The starting design was an antibody Fv set against the helices of leptin, the appetite-regulating hormone, from the harbor seal (Phoca vitulina).

Leptin: VPIQRVQDDTKTLIKTIITRINDISPPQGVCSRPRVAGLDFIPRVQSVRTLSGMDQILATYQQILTSLQSRSVVQIANDLANLRALLRLLASAKSCPVPRARGSDTIKGLGNVLRASVHSAEVVALSRLKAALQDMLRQLDRNPGC

Starting Fv: VH: QVQLQESGPGLVKPSETLSLTCTVSGFSVSDYFWHWVRQAPGKGLEWLGVINDQGSAQYNTPFTSRLTISVDTSKNQFSLKLSSVTAADTAVYYCARLSVFEGSHWGQGTLVTVSS VL: EIVLTQSPDFQSVTPKEKVTITCRASQSISKFLHWYQQKPDQSPKLLIKHASTSVSGIPSRFSGSGSGTDFTLTINSLEAEDAATYYCQQDRLLPYTFGQGTKLEIK

Structure prediction before any mutation:
Amino acid sequence: VPIQRVQDDTKTLIKTIITRINDISPPQGVCSRPRVAGLDFIPRVQSVRTLSGMDQILATYQQILTSLQSRSVVQIANDLANLRALLRLLASAKSCPVPRARGSDTIKGLGNVLRASVHSAEVVALSRLKAALQDMLRQLDRNPGC
Amino acid sequence: QVQLQESGPGLVKPSETLSLTCTVSGFSVSDYFWHWVRQAPGKGLEWLGVINDQGSAQYNTPFTSRLTISVDTSKNQFSLKLSSVTAADTAVYYCARLSVFEGSHWGQGTLVTVSS
Amino acid sequence: EIVLTQSPDFQSVTPKEKVTITCRASQSISKFLHWYQQKPDQSPKLLIKHASTSVSGIPSRFSGSGSGTDFTLTINSLEAEDAATYYCQQDRLLPYTFGQGTKLEIK
Repeated sequence: VPIQRVQDDTKTLIKTIITRINDISPPQGVCSRPRVAGLDFIPRVQSVRTLSGMDQILATYQQILTSLQSRSVVQIANDLANLRALLRLLASAKSCPVPRARGSDTIKGLGNVLRASVHSAEVVALSRLKAALQDMLRQLDRNPGC
Repeated sequence: QVQLQESGPGLVKPSETLSLTCTVSGFSVSDYFWHWVRQAPGKGLEWLGVINDQGSAQYNTPFTSRLTISVDTSKNQFSLKLSSVTAADTAVYYCARLSVFEGSHWGQGTLVTVSS
Repeated sequence: EIVLTQSPDFQSVTPKEKVTITCRASQSISKFLHWYQQKPDQSPKLLIKHASTSVSGIPSRFSGSGSGTDFTLTINSLEAEDAATYYCQQDRLLPYTFGQGTKLEIK
């Protein structure tokens, strides 16, 4: 499998997700601050240099967005699932173990809390997800490890 | 290759429940979101709903009281149940993965006729 | 709900002609508009994604343009095999919606 084609497709999907986020999320706001009350369970941006680390971050965001059940984020959550599939192909092409992240146990069972704060959680989650995706674009050009 | 195949009865009586299954091959049903779309004869396409990777569904507004979408990971299938059907529910029913990044993936469709 | 209105509903066309189909959204959908072709007794086939991005395996005579609320599908040199019904579809918001369709027939 041509690794460059899989990498190109992965970057294209990341850019598409960023475009969806930009379309529905106003810029700036409280979501970029180090701490937002009641929303600390949403991961803050960390640079991740491995495919398995990227998969864990994406699994966590997929779980968060899916739990919100907001009409505006459903396609973004679907695209995250497709992005993780491309990361599995990339891992296979590099002879890495296939990433199998399950999402965060911390987020499990938080559906009622998330739905009670849907607007704030959505804003923070999308802003932080966008930043994570921008970092992943950079890291994919730097030949990430397994 | 990803393939989706609808199955189920082609004839359903009014007031009963229409039940269809989509069998997925080439992907794990738990890895993606899955959609149902229908098309009445001679009419356009109508989106019915989606089921996410956690087994929760969202439905188009007219169907929220009658439609259930579910997933069976052990059989790699997802399913549709539409209760209290009328002749207006006669349509070709498609299962689909509505992601456009690698092209869309649709089943071939199955006609369900609601008739006495 | 985002309503997609196509124009025309029906067009009878001669091979080799340029064909233009429009789709107007009731509110902005950015570029999240896709075009499908459906031949009789077949499932829909994706032609153009994200308003203007080509799809692998689709002839280059098919192109798309637009953003926001106004979108166009163009077939630059119609071939007999292009007789079909064409749908636009948006995935910016639930519920996902389709245009009512444009049927093209060959004279």

Every structure and effect on binding described here came from computation, not experiment. Numbering is sequential along each chain. Antibody residues are marked heavy or light, and all others are leptin's.

Heavy F33 lay against V74, A77 and N78 of leptin. Further along that helix, heavy R97 and S99 hydrogen-bonded to leptin N82, and heavy D31 formed a salt bridge with R88. CDR-H2 met Q62 and T66, while heavy F101 reached L13. Light F32 covered T19, R20 and D23, beside salt bridges from light D91 to R20 and from light R92 to D23. Light L94 rested on R71 and V74, and light Y96 hydrogen-bonded to Q75.

## Mutant 1

Heavy Y32->F, D53->N, Q58->N and S99->D gave a slightly better predicted binder, which became the running best. Without its hydroxyl, the heavy 32 ring extended its contact from A85 to A81 and N82, a patch whose small alanines plausibly suit a nonpolar ring. Heavy N53 lost the hydrogen bond to Q62, heavy D99 touched N82 without the former bond, and heavy N58 stayed peripheral. No single mutation could be credited.

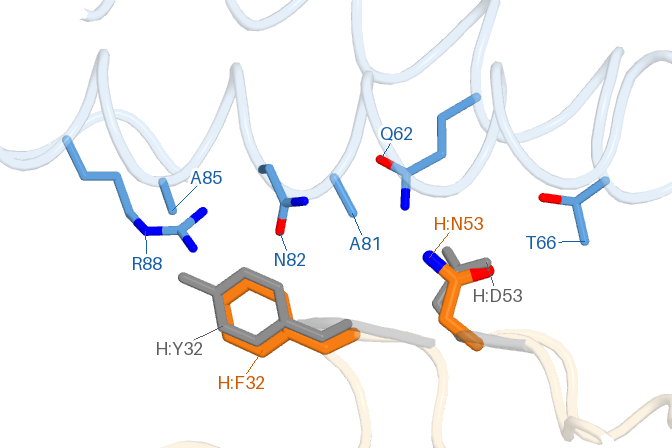
Heavy Y32->F and D53->N near leptin Q62, A81, N82 and A85, with old side chains gray, new ones orange and leptin residues blue. Here and below, any dashes link polar atoms that lie close in one sampled model; the text goes by what most predictions agree on, which may be fewer bonds.

## Mutant 2

With heavy Q54->D and light R92->Y, the modelled interface deteriorated. Light Y92 still lay against D23 but could not replace the arginine's salt bridge, and the shorter heavy D54 scarcely reached T66. Either loss may have mattered, despite a new hydrogen bond from heavy N52 to T66.

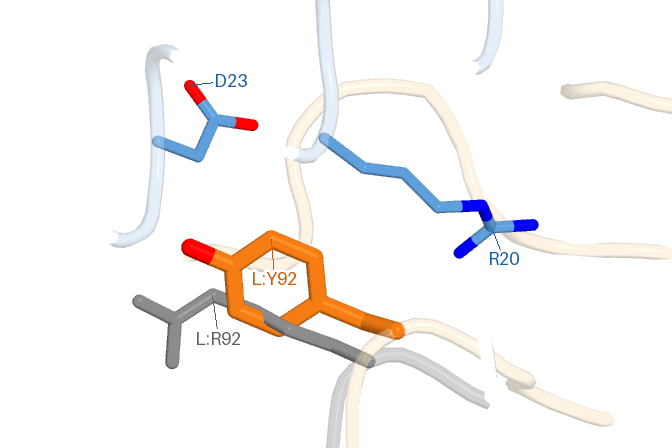
Light R92->Y beside leptin R20 and D23.

## Mutant 3

Heavy N52->S and E102->Q improved the modelled interface, and both were carried forward. The glutamate had only grazed L86 and L89, whereas heavy Q102 settled against L86, perhaps because a neutral amide is easier to place beside leucine. The smaller heavy S52 drew back from T66, heavy N53 bonded to Q62, and heavy F33 exchanged V74 for A81. The gain could have come from either loop.

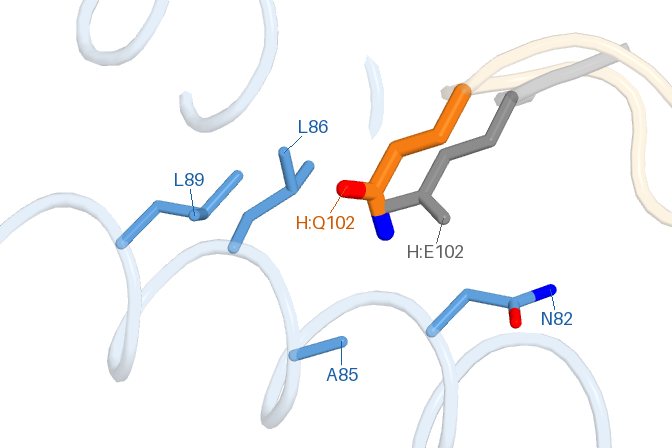
Heavy E102->Q near leptin N82, A85, L86 and L89.

## Mutant 4

Heavy D31->N and F33->S made a far poorer predicted binder. The ring's packing across A77, N78 and A81 vanished, leaving heavy S33 with a backbone hydrogen bond to N82. Neutral heavy N31 touched A85 and hydrogen-bonded to R88, but the salt bridge was gone. The whole pose shifted, suggesting that at least one of the original residues had anchored it.

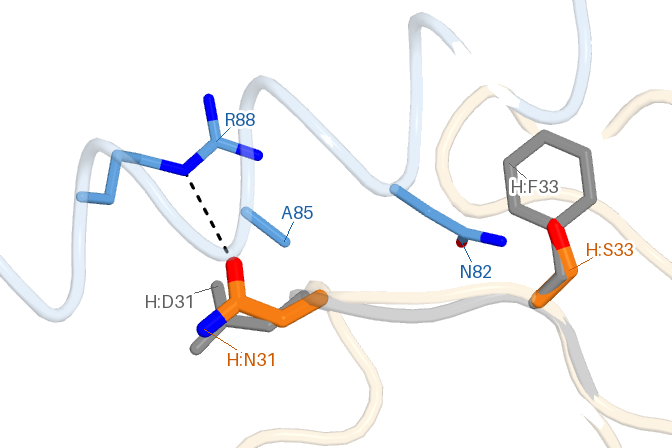
Heavy F33->S and D31->N near leptin N82, A85 and R88, with the old binder laid onto the new pose.

## Mutant 5

Heavy Q54->S, N58->Y and F101->S, with light R92->Y, left predicted binding about the same. Heavy Y58 spread over T66, Q69 and V74 and bonded to the T66 backbone. Meanwhile, heavy S54 gave up most contact with Q63 and T66, heavy S101 did likewise at T12, L13 and T16, and light Y92 lost the D23 salt bridge. Gains and losses may have cancelled, and mutant 3 remained the running best.

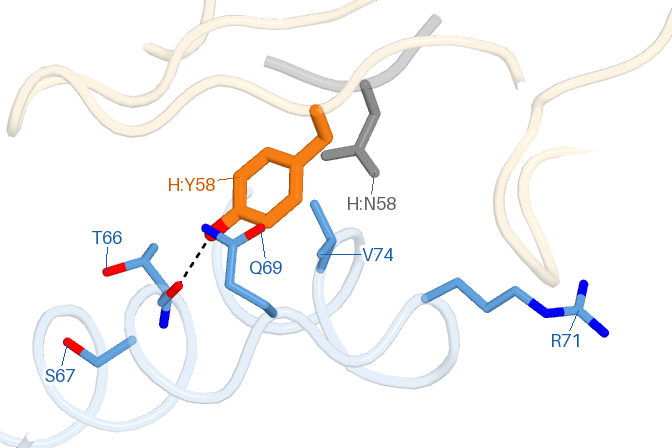
Heavy N58->Y near leptin T66, Q69 and V74.

## Mutant 6

Pairing heavy N58->Q with light D91->T produced a poorer predicted binder. Light T91 still hydrogen-bonded to R20, but lacked the charge for a salt bridge and no longer pressed against Q75. Heavy Q58 gained a bond to R71 and contact with V74, so the missing carboxylate seemed the likelier cause.

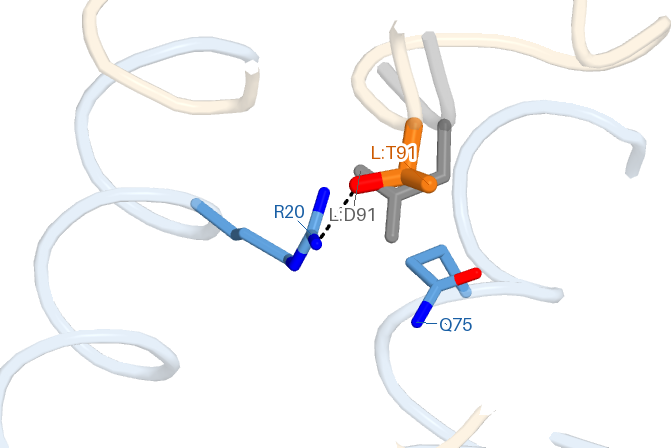
Light D91->T with leptin R20 and Q75.

## Mutant 7

After heavy F32->D, D99->L and Q102->F plus light D91->L, the modelled interface deteriorated sharply. Light L91 kept only the backbone bond to R20, leaving that arginine without its acidic partner on the antibody. Heavy D32 traded contact with A85 for a hydrogen bond to N82. Heavy L99 and heavy F102 both met N82, the latter also L86, but heavy F101 came away from L13 and T16. Several of these changes could have contributed.

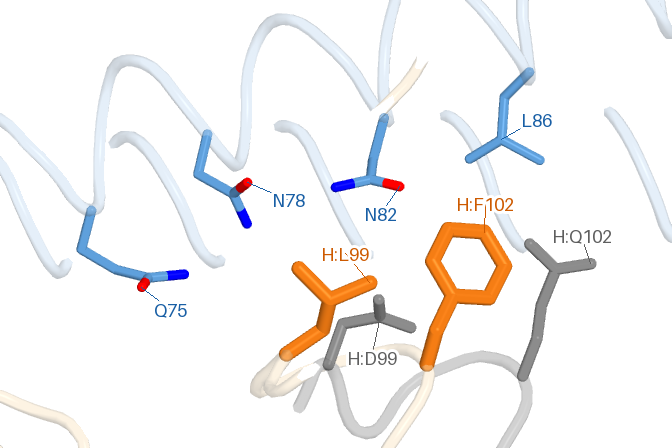
Heavy Q102->F and D99->L near leptin N78, N82 and L86, with the old binder laid onto the new pose.

## Mutant 8

Heavy D31->Y and light D91->Y yielded a much poorer predicted binder. Heavy Y31 lay along R88 and R100, bonding to the latter, and light Y91 lay along R20, but the salt bridges to R88 and R20 were lost. Aromatic contact apparently could not substitute for charge pairing. Heavy D99 also ended up near leptin D79, a potentially repulsive meeting of acids.

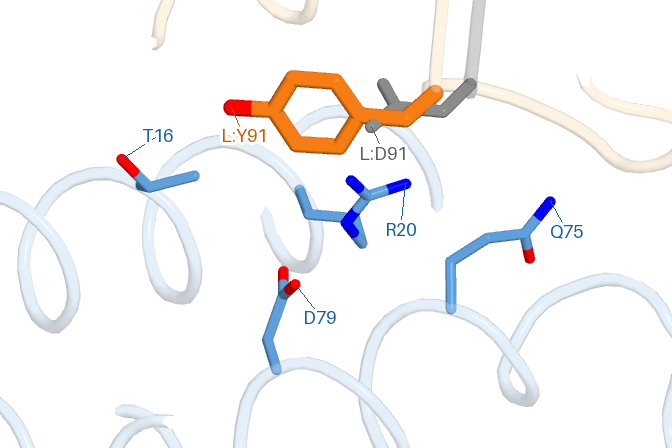
Light D91->Y among leptin T16, R20, Q75 and D79.

## Mutant 9

Heavy L98->N and light Y96->R improved the modelled interface slightly, making this the running best. Direct contacts did not explain it: neither residue at heavy 98 touched leptin steadily, and light R96 bonded to Q75 as the tyrosine had. The benefit may have been indirect, since heavy H35 gained a hydrogen bond to N78, heavy F32 met N82 and light L93 met S72.

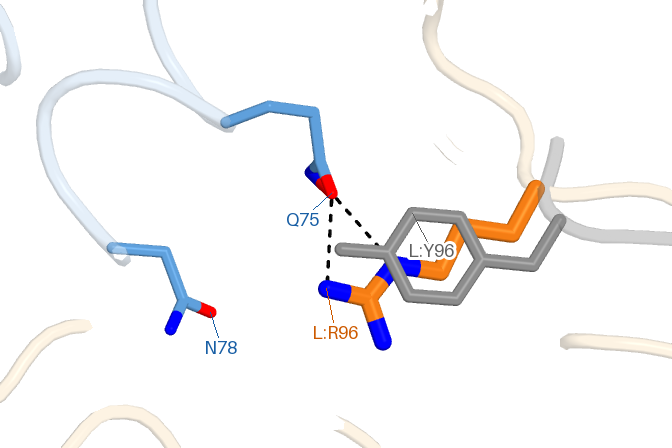
Light Y96->R beside leptin Q75 and N78.

## Mutant 10

Light F32->Y, L93->I, L94->A and R96->W made no appreciable difference to predicted binding and were not kept. Light Y32 hydrogen-bonded to D23 and the R20 backbone, while light R92 lost its salt bridge to D23. Light I93 shifted from S72 to R71, and light A94 preserved the main-chain pairing with R71. Light W96 still bonded to Q75 and added packing there and at V74, possibly offsetting the lost charge pair.

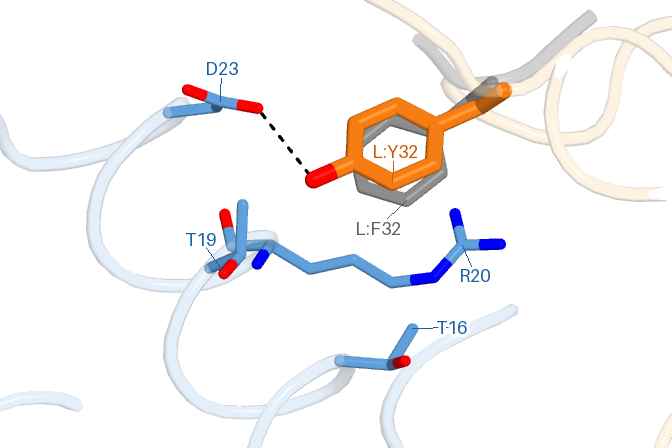
Light F32->Y near leptin T19, R20 and D23.

## Mutant 11

With heavy N53->H and light F32->Y, the modelled interface held level, so the running best stood. Light Y32 kept its ring on T19 and R20 and added bonds to the backbone of T16 and R20. Heavy H53 touched Q62 without the asparagine's hydrogen bond. Even an extra salt bridge from heavy D31 to leptin R102 brought no net benefit.

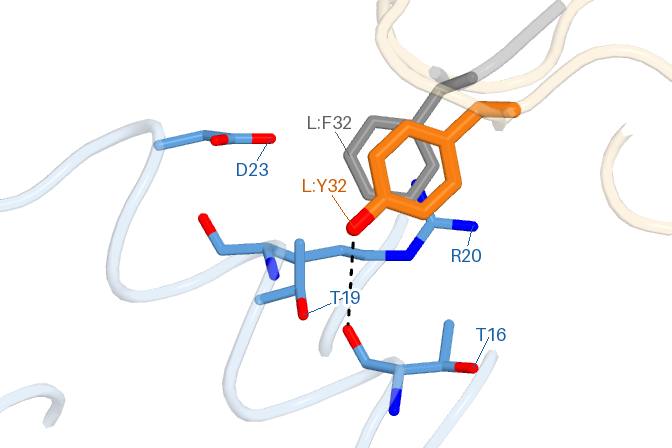
Light F32->Y with leptin T16, T19 and R20.

## Mutant 12

Heavy S56->R and the reversion heavy Q102->E gave an equivalent predicted binder and were set aside. Heavy R56 exchanged the serine's bond to Q69 for contact with T66 and a bond to its backbone. Heavy 102 only skimmed L86 and L89 as either amide or acid, a reason for caution in crediting that position for mutant 3.

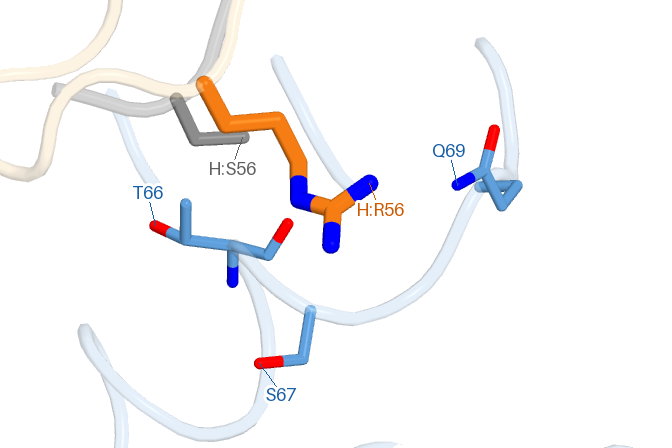
Heavy S56->R near leptin T66, S67 and Q69.

## Mutant 13

Heavy N58->H and light S54->L changed predicted binding little, and neither was retained. The histidine ring made fuller contact with Q69 and V74, while light 54 had no lasting contact before or after. Light R96 switched its hydrogen bond from Q75 to N78, and heavy F32 slipped off N82.

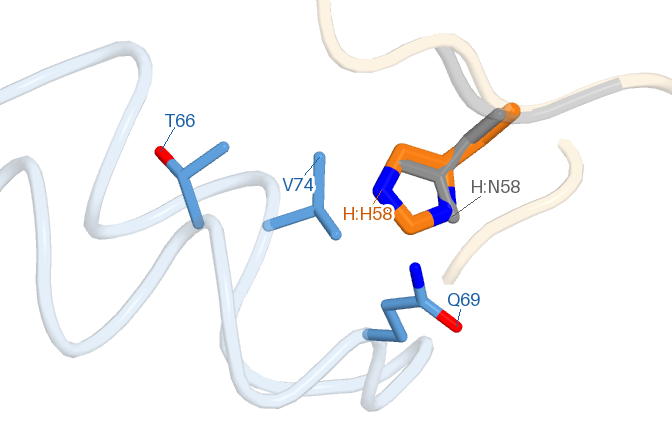
Heavy N58->H beside leptin T66, Q69 and V74.

## Mutant 14

Heavy D99->Q with light R96->T roughly matched the running best as a predicted binder, without replacing it. The longer heavy Q99 rested on N82, whereas the short light T96 no longer reached Q75. Heavy N98 took up a hydrogen bond to Q75 instead, which may explain why the loss was tolerated.

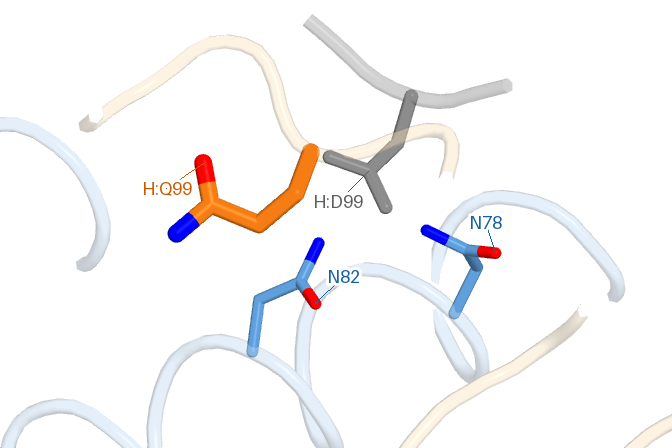
Heavy D99->Q with leptin N78 and N82.

## Mutant 15

On combining heavy F33->S and N58->M, the modelled interface deteriorated greatly. Heavy S33 touched and hydrogen-bonded to N78 but left A77 and A81 uncovered, and heavy H35 lost its bond to N78. Heavy M58 added contact with Q69, R71 and V74. Since other large residues had been tolerated at heavy 58, and mutant 4 also carried heavy S33, removal of the ring was the probable cause.

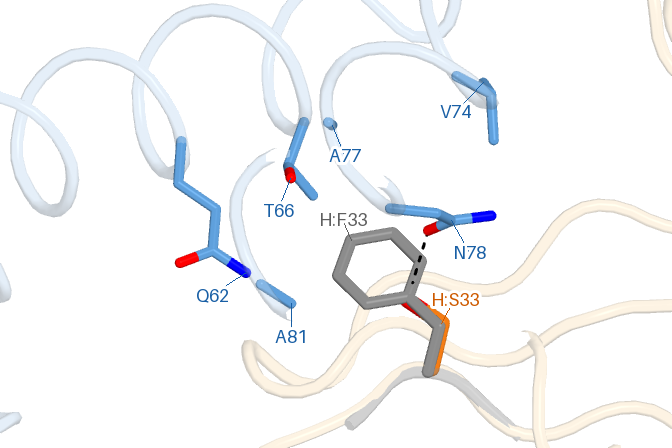
Heavy F33->S facing leptin V74, A77, N78 and A81.

## Mutant 16

Heavy N58->F and light V55->L were about neutral for predicted binding and were dropped. Heavy F58 covered Q69 and V74, much as histidine had, and light 55 still made no steady contact. Light L94 lost its backbone bonding to R71, which may have cancelled any gain from the ring.

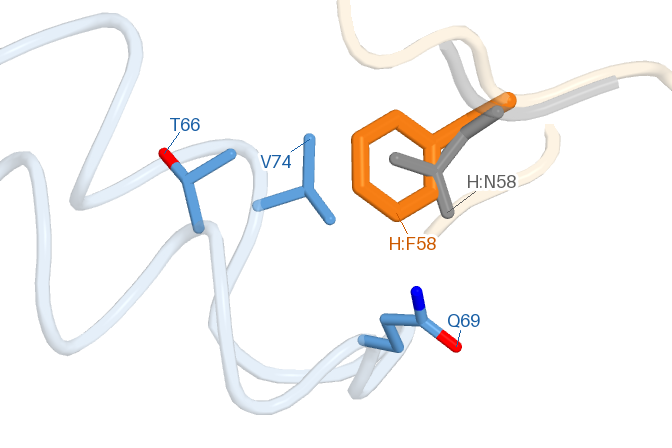
Heavy N58->F near leptin T66, Q69 and V74.

## Mutant 17

Heavy F101->S and light L94->P made neither a better nor a poorer predicted binder, leaving the running best in place. Heavy S101 retained contact with L13 but not with N82 or L86. Light P94 still sat on R71 and V74, though the hydrogen bonding to R71 disappeared, consistent with proline's lack of a backbone NH. New bonds from heavy Q102 to D9 and from the heavy Y59 backbone to R71 may have compensated.

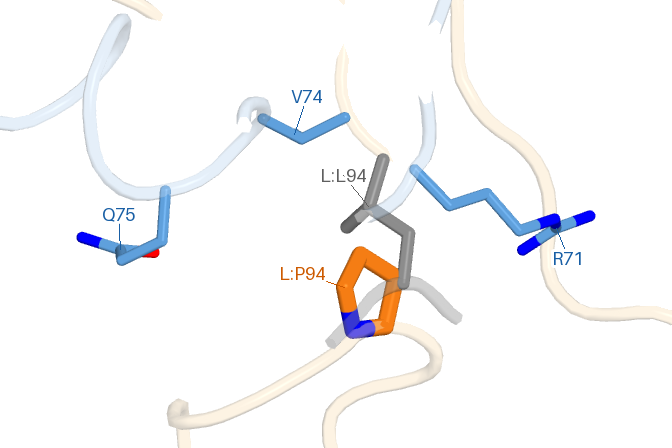
Light L94->P beside leptin R71, V74 and Q75.

## The final design and what the predictions favored

Mutant 9 was the best overall, a far better predicted binder than the start, with a confidently modelled interface. It carried heavy Y32->F, N52->S, D53->N, Q58->N, L98->N, S99->D and E102->Q, together with light Y96->R.

Final Fv: VH: QVQLQESGPGLVKPSETLSLTCTVSGFSVSDFFWHWVRQAPGKGLEWLGVISNQGSANYNTPFTSRLTISVDTSKNQFSLKLSSVTAADTAVYYCARNDVFQGSHWGQGTLVTVSS VL: EIVLTQSPDFQSVTPKEKVTITCRASQSISKFLHWYQQKPDQSPKLLIKHASTSVSGIPSRFSGSGSGTDFTLTINSLEAEDAATYYCQQDRLLPRTFGQGTKLEIK

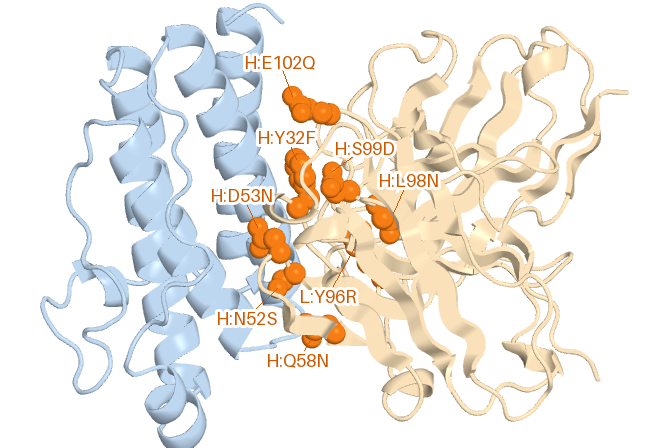
The whole final complex, with leptin pale blue, the antibody pale orange and side chains that differ from the start as orange spheres.

The predictions favored aromatic rings against leptin's alanine-bearing helix face: heavy F33 over A77, N78 and A81, and heavy F32 over N82 and A85. They also favored acids opposite leptin's arginines, most consistently light D91 at R20 and, less certainly, heavy D31 at R88 and R100. Because mutations always came in groups, these assignments remained inferences.

Light R92 suited D23, although its salt bridge could be lost without net cost when other contacts formed. Heavy 58 accepted amides or rings, and extra packing there brought no clear gain. Heavy 101, light 94 and light 96 tolerated small side chains in the combinations tried.

The changes to avoid, on these predictions, were shrinking heavy F33 to serine and replacing light D91 or heavy D31 with uncharged residues, even ones offering new hydrogen bonds or more packing.